Student: The target is an HTH tetR-type domain-containing protein from Chloroflexota, possibly just one domain: MPYPSKLDSETLVSAAFDMIEQGGVEAFSMHKLAAEFGVKTASLYRYFNKEALIQAVNTQTYTHIVQTMYDAVAVDADPAQRLLVAAKAMYAYAHQHPVTYMLAFRNSDDNLRPDEDATEQSVLPLQAIMAEISGEADSLAALRGLQALAHGFISLTLAGQYRRGGDLEAHFEQAIMAYLRGWQ

The starting design is a 68-residue minibinder: DFRDRKRIQREFYRALKKLEREVLGSESLSSAERFELARMIQKAILAVANGASESEIEKAIEEIKKAL

In silico complex, binder last:
Amino acid sequence: MPYPSKLDSETLVSAAFDMIEQGGVEAFSMHKLAAEFGVKTASLYRYFNKEALIQAVNTQTYTHIVQTMYDAVAVDADPAQRLLVAAKAMYAYAHQHPVTYMLAFRNSDDNLRPDEDATEQSVLPLQAIMAEISGEADSLAALRGLQALAHGFISLTLAGQYRRGGDLEAHFEQAIMAYLRGWQ
Amino acid sequence: DFRDRKRIQREFYRALKKLEREVLGSESLSSAERFELARMIQKAILAVANGASESEIEKAIEEIKKAL
């Protein structure tokens, strides 16, 4: 990954994301980040403290996943196909960025969780699609089930817990479609 | 300072969430138009999360409003 040529909030979050993806959050340090920009560590604290920067990384991860899902959805497909494509986009994103994906979903500490202001409405368009299958009254429950299935499958895949072989991406697709048929 | 930055970010998120509610609740937009605008809003939210400049975010909001 190329290092940024200028210091600002955007380049700091991007560099922190890359450092955490490469080395994990436990090895991440503000000193190492400052060294990457050729600045004193104190210069970074004008933008973020460590916890705020990790939260920003987690917020970026969550919002990037959502954007990737929306970019993948064809507006003229049937609702089950639209949700399947969104789930597959999430699956693909998680495999490209496994460390930051798991970090964004791992933390229960409010200071490190994705920023609620950025994320609380992010799934509403997906819930609207789900409502075309489940009806509006059941759409929250139906979407939560879909999220749990997708995240659970992805998490187990990334943890290497599916050791008996097989085409895991195809099994993921089969699981998602079986779930959605259950709501039809 | 980062506290002022966080406050500014919160205001942008609030504005974008308001736009999203307007888009999703619109009876005059087609389903395709609602989804495309929601995608533009999510792209702007990502820009806020990534620390994009105020100018960049303001331009994104204006573009969404013009399309609404």

How does it sit on the target?

Tutor: All the structures and binding effects here are computed, and only experiments could confirm them. The binder's second helix lays Phe35 against the target's Tyr70, Val73 and Val75, Gln42 against Val66, Gln67 and Tyr70, and Leu46 against Thr63, His64 and Gln67. From its first helix, Phe2 and Arg5 reach target Arg46 to Phe48, while Lys17 pairs with target Asp117 and Glu120. We compare each candidate with the baseline, the best design so far.

Student: With leucine in place of Phe2 and histidine in place of Arg39, does the design bind less well?

Tutor: Yes, far less well, the predictions say. In the baseline, Phe2 rests on target Tyr47, and Arg39 lies along target Tyr70 and Asp71. The candidate has no reliable placement, so its contacts are unknown and neither mutation can be singled out.

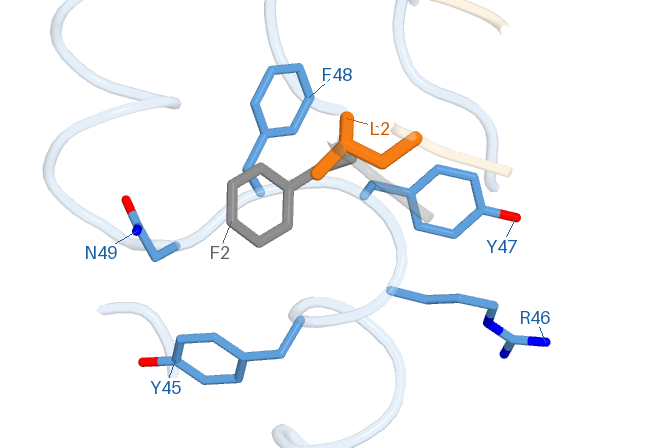
Leucine in place of binder Phe2 near target Arg46, Tyr47 and Phe48, with the old side chain gray, the new one orange and target residues blue. Throughout, dashed lines are the polar contacts of just the one model drawn; some don't hold up in repeat predictions, and the text doesn't count them.

Student: Would you expect methionine in place of Phe35 and lysine in place of Ala49 to destabilise the complex?

Tutor: Yes, it is likely to be greatly destabilised, and no convincing bound arrangement emerges. Flexible methionine may fit target Tyr70, Val73 and Val75 less well than a flat ring. Lysine might also crowd target Thr59, Gln60 and Thr63, which Ala49 only grazes.

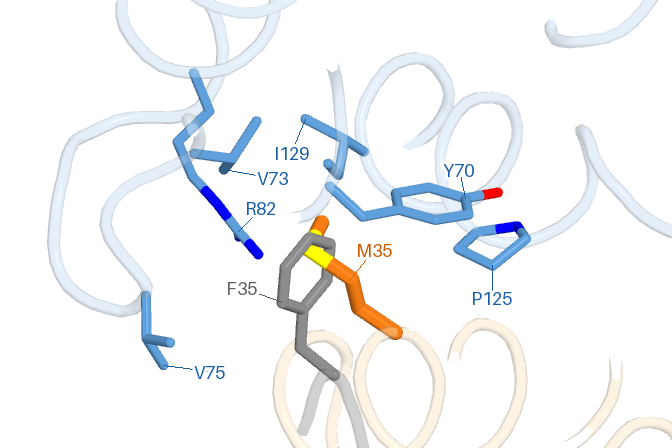
Methionine in place of binder Phe35, near target Tyr70, Val73 and Val75.

Student: Would alanine in place of Gly51 be a gain or a loss for binding?

Tutor: A predicted loss. This loop glycine skims target Ser9 and Glu10. Alanine presses closer, but binder Lys17 and Arg21 lose their hydrogen bonds to target Gln121. The added methyl may strain the turn or nudge the binder out of position.

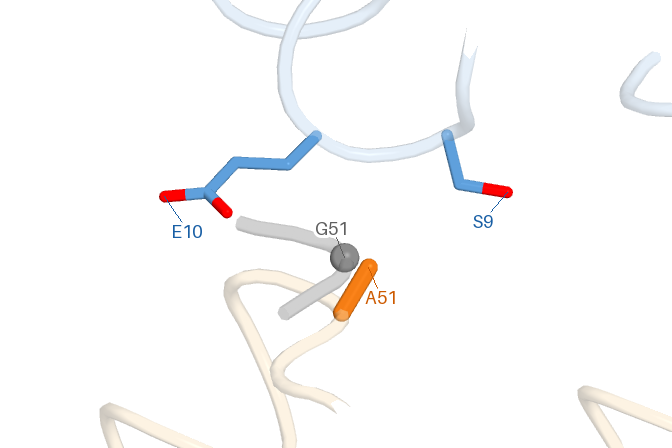
Alanine in place of binder Gly51, beside target Ser9 and Glu10.

Student: What would you expect lysine in place of Gly51 to do to binding strength, if anything?

Tutor: Probably weaken it severely, as the modelled binder finds no dependable position. Lysine could in principle pair with target Glu10, but both replacements suggest that this loop needs glycine's small size or backbone freedom.

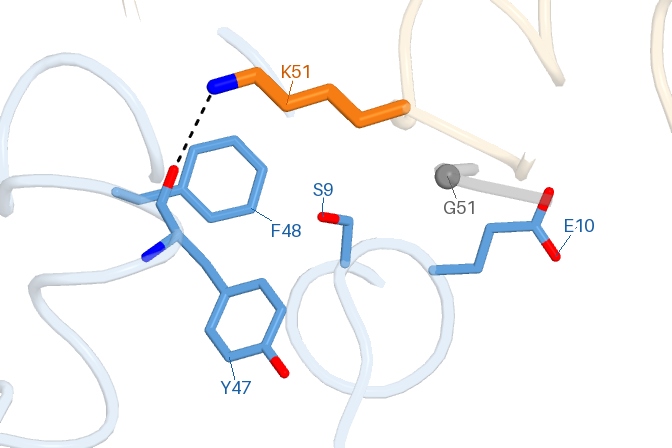
Lysine in place of binder Gly51, near target Ser9, Glu10, Tyr47 and Phe48.

Student: Would serine in place of Arg5 hurt the binder's grip?

Tutor: Yes, it is predicted to weaken it. Arginine's long side chain lies against target Phe48, whereas serine, probably too short, makes no lasting contact. Binder Phe2 also loses its backbone hydrogen bond to target Arg46, and new contacts elsewhere apparently don't compensate.

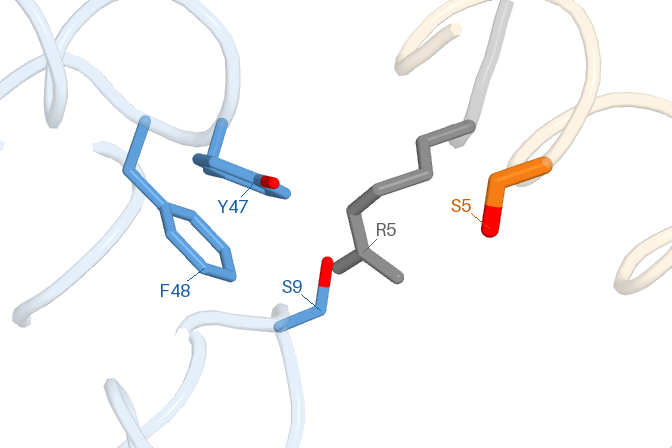
Serine in place of binder Arg5, near target Ser9, Tyr47 and Phe48.

Student: Does valine in place of Phe35 make this a weaker binder?

Tutor: Yes, a far weaker one by prediction, with no trustworthy fit to the target. This mutation comes alone, so greasiness is apparently not enough here. Valine probably cannot span target Tyr70, Val73 and Val75 as the ring does, and its branching suits a helix less well.

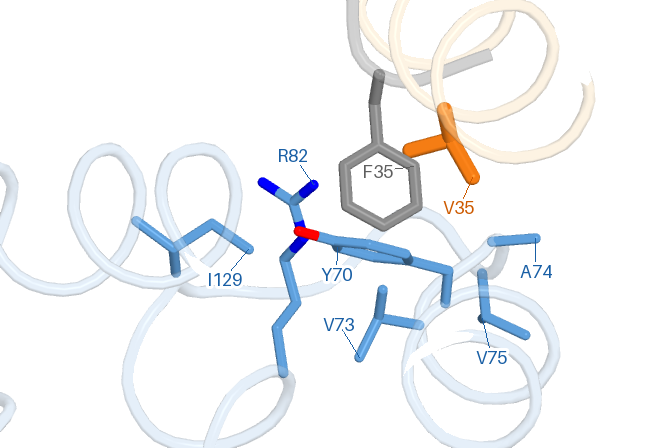
Valine in place of binder Phe35, near target Tyr70, Val73 and Val75.

Student: Take arginine in place of Lys17, leucine in place of Glu20 and arginine in place of Lys43. Does that candidate bind less well?

Tutor: No, it is predicted to bind better. Arg17 keeps the salt bridges to target Asp117 and Glu120 and hydrogen-bonds to Asp117's backbone. Leu20 settles on target Gln121, which glutamate hardly reaches. Arg43 keeps hold of target Gln67 and adds a salt bridge to Asp71, while binder Arg10 gains one to target Asp117. Packing and charge pairing may both help, though their shares are unknown. All three mutations enter the baseline.

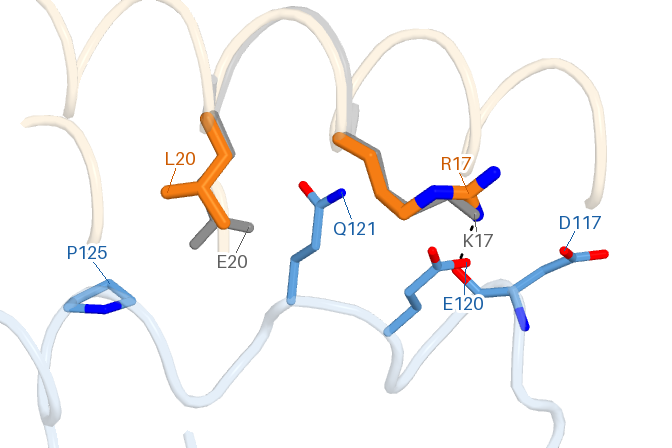
Arginine in place of binder Lys17 and leucine in place of Glu20, near target Asp117, Glu120 and Gln121.

Student: Would asparagine in place of Asp1 destabilise the complex?

Tutor: No, its computed stability stays about the same. Either residue only brushes target Arg46, so the charge at this tip probably matters little. Binder Lys6 gains a salt bridge to target Asp115 without evident benefit, and the baseline keeps Asp1.

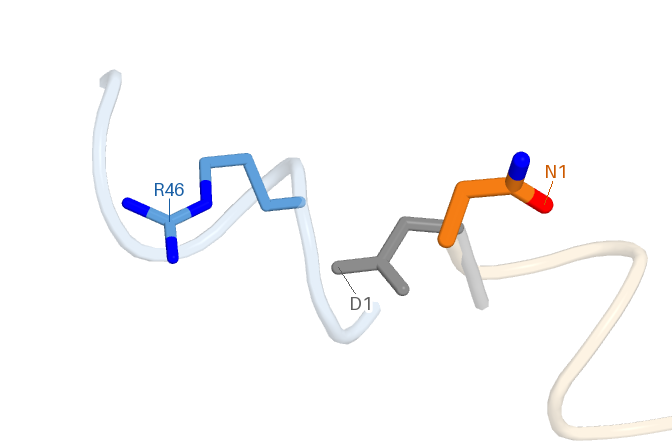
Asparagine in place of binder Asp1, beside target Arg46.

Student: Would histidine in place of Gln42, with leucine in place of Ile45, be a gain or a loss?

Tutor: A predicted gain. His42 retains glutamine's packing against target Val66, Gln67 and Tyr70. It gives up a hydrogen bond to the backbone of target Thr63, but rests against Thr63 and Ser122 and hydrogen-bonds to Gln67 and Ser122. Ile45 lies on target Ala118 alone, while Leu45 also reaches Thr63, Gln121 and Ser122. A polar ring and a differently branched chain seem to fill this partly polar surface better. They join the baseline as a pair, with the credit undivided.

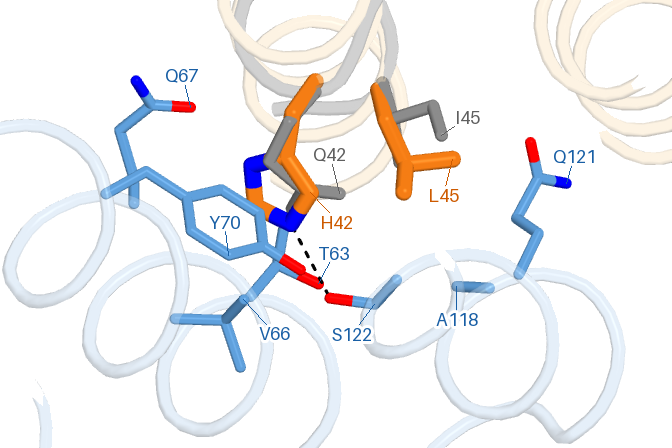
Histidine in place of binder Gln42 and leucine in place of Ile45, near target Thr63, Gln67, Ala118 and Ser122.

Student: What should happen to binding with glycine in place of Arg5, glutamine in place of Leu45 and alanine in place of Leu46?

Tutor: It is expected to weaken sharply. The two leucines cover target Thr63, His64, Gln67, Ala118, Gln121 and Ser122. Gln45 merely grazes target Ala118, and Ala46 scarcely meets target Thr63, so lost nonpolar packing is a plausible cause. Gly5 also gives up arginine's light contacts and may loosen the first helix.

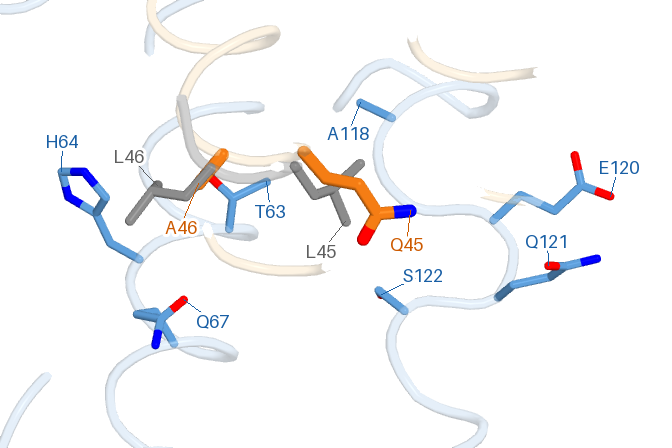
Glutamine in place of binder Leu45 and alanine in place of Leu46, near target Thr63, His64, Gln67 and Ala118.

Student: Would serine in place of Asn50 hurt the grip?

Tutor: No, the modelled grip improves. Asparagine leans on target Gln60, whereas serine only lightly touches target Ser9, Glu10, Val13 and Gln60. Binder Phe2 regains a backbone hydrogen bond to target Arg46 that the baseline lacks. The local contacts don't explain the gain, though a smaller residue may let the binder seat better. Ser50 is carried forward.

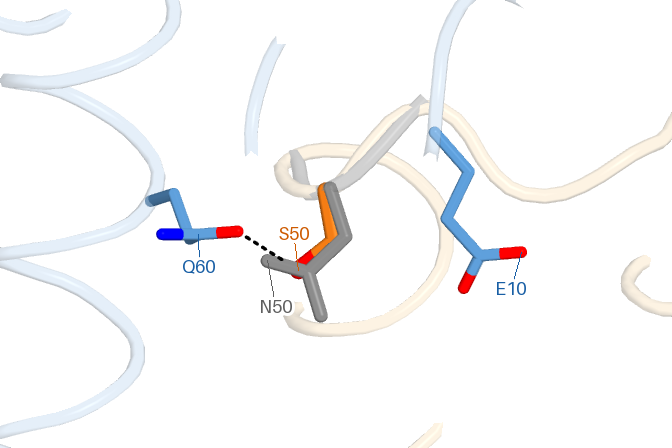
Serine in place of binder Asn50, near target Glu10 and Gln60.

Student: Do arginine in place of Ser31 and phenylalanine in place of Leu45 make a weaker binder?

Tutor: Yes, weaker, as computed. Arg31 turns serine's hydrogen bond with target Glu132 into a salt bridge, but Phe45 keeps only target Ala118 among leucine's partners. Binder Tyr13 and Arg17 lose their hydrogen bonds to target Gln121, and Arg10 its salt bridge to target Asp117. The ring may be too bulky, though it isn't tried alone.

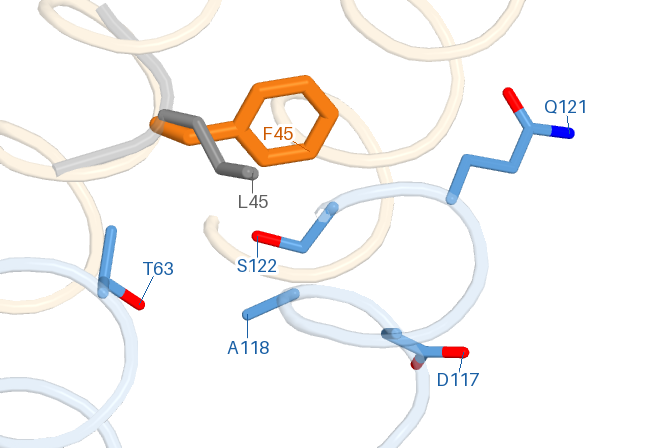
Phenylalanine in place of binder Leu45, near target Thr63, Ala118, Gln121 and Ser122.

Student: Does a candidate with valine in place of Leu46 and isoleucine in place of Ala52 bind less well?

Tutor: Yes, predicted binding is much poorer. Valine still meets target Thr63 and Gln67 but loses His64, suggesting that leucine's reach matters. Ile52, like alanine, hardly touches target Glu10, although its bulk could disturb the binder's loop. Hydrogen bonds to target Arg46, Val73 and Gln121 disappear too.

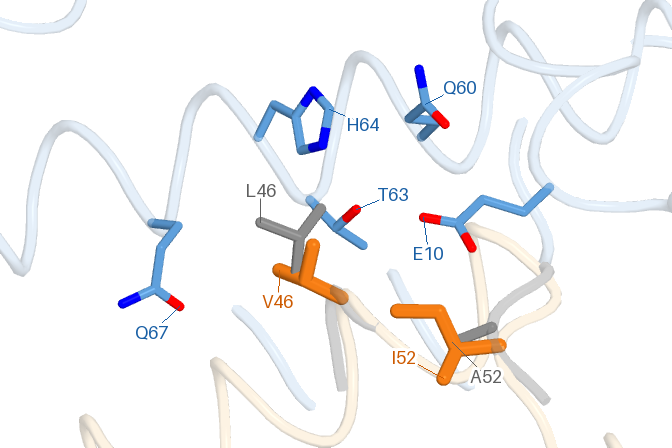
Valine in place of binder Leu46 and isoleucine in place of Ala52, near target Glu10, Thr63, His64 and Gln67.

Student: Would you expect lysine in place of Tyr13, lysine in place of Arg17 and asparagine in place of Arg39 to destabilise the complex?

Tutor: Yes, a large destabilisation is expected, with no credible arrangement left to inspect. In the baseline, Tyr13 covers target Asp117 and Ala118, Arg17 lies on target Gln121, and Arg39 hydrogen-bonds to the target backbone at Tyr70 and Val73. The starting design tolerates Lys17, so losing the ring or shortening residue 39 seems the likelier cause.

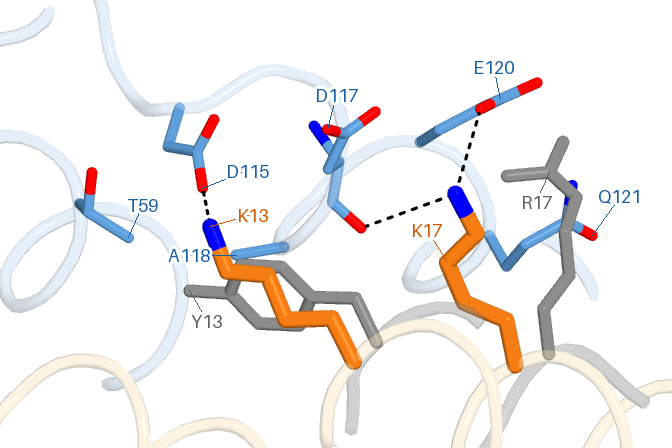
Lysines in place of binder Tyr13 and Arg17, near target Asp117, Ala118, Glu120 and Gln121.

Student: Is it a gain or a loss to put lysine in place of Phe2, isoleucine in place of Phe35 and lysine in place of Glu56?

Tutor: A large predicted loss. Phe35 now touches target Tyr70, Val73, Val75, Pro125 and Ile129, and isoleucine keeps only Val75. Lys2 stays on target Tyr47 but loses the backbone bond to Arg46. Lys56 replaces a like-charge encounter with target Glu10 by a salt bridge, apparently too little to compensate. The missing ring at 35 is a likely contributor, given the result with valine there.

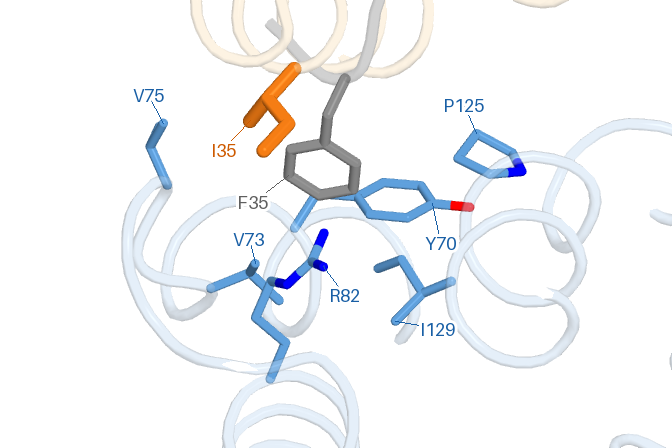
Isoleucine in place of binder Phe35, near target Tyr70, Val75, Pro125 and Ile129.

Student: What, if anything, would histidine in place of Arg43 do to binding strength?

Tutor: Probably weaken it, going by the prediction. Histidine keeps the packing and backbone hydrogen bond with target Gln67 but loses the salt bridge to Asp71, presumably because it is shorter and mostly uncharged. Binder Phe35 also slips off target Pro125.

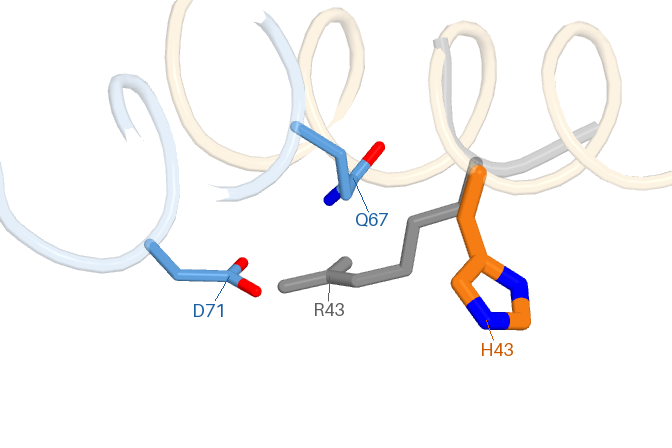
Histidine in place of binder Arg43, beside target Gln67 and Asp71.

Student: Which design comes out best overall?

Tutor: The one carrying Arg17, Leu20, His42, Arg43, Leu45 and Ser50. It has a confidently modelled interface and is predicted to bind far better than the start: DFRDRKRIQREFYRALRKLLREVLGSESLSSAERFELARMIHRALLAVASGASESEIEKAIEEIKKAL

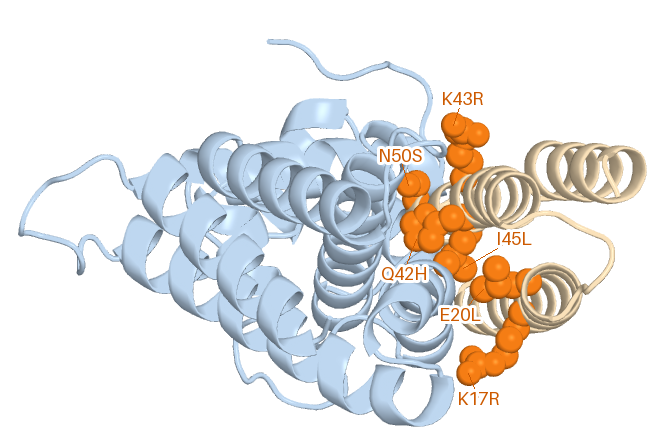
The whole final complex, with the target pale blue, the binder pale orange and side chains that differ from the start as orange spheres.

Student: So what does this target want from a binder?

Tutor: The predictions favor a closely fitted second helix. That means phenylalanine at 35 for the hydrophobic patch around target Tyr70, a hydrogen-bonding ring at 42 between target Gln67 and Ser122, and leucines at 45 and 46 around target Thr63. They favor long arginines at 39 and 43, reaching the target's backbone and Asp71 respectively, then a small serine at 50 and glycine at 51.

On the first helix, they favor Phe2 and Arg5 against target Tyr47 and Phe48, with Tyr13, Arg17 and Leu20 along the target stretch from Asp117 to Pro125.

They disfavor smaller aliphatic residues at 35, short ones at 5 or 43, and added bulk at 51. Glutamine or phenylalanine at 45 and shorter chains at 46 also look best avoided. Only the preferences at 5, 35, 43, 50 and 51 rest on single mutations, so the others are less certain.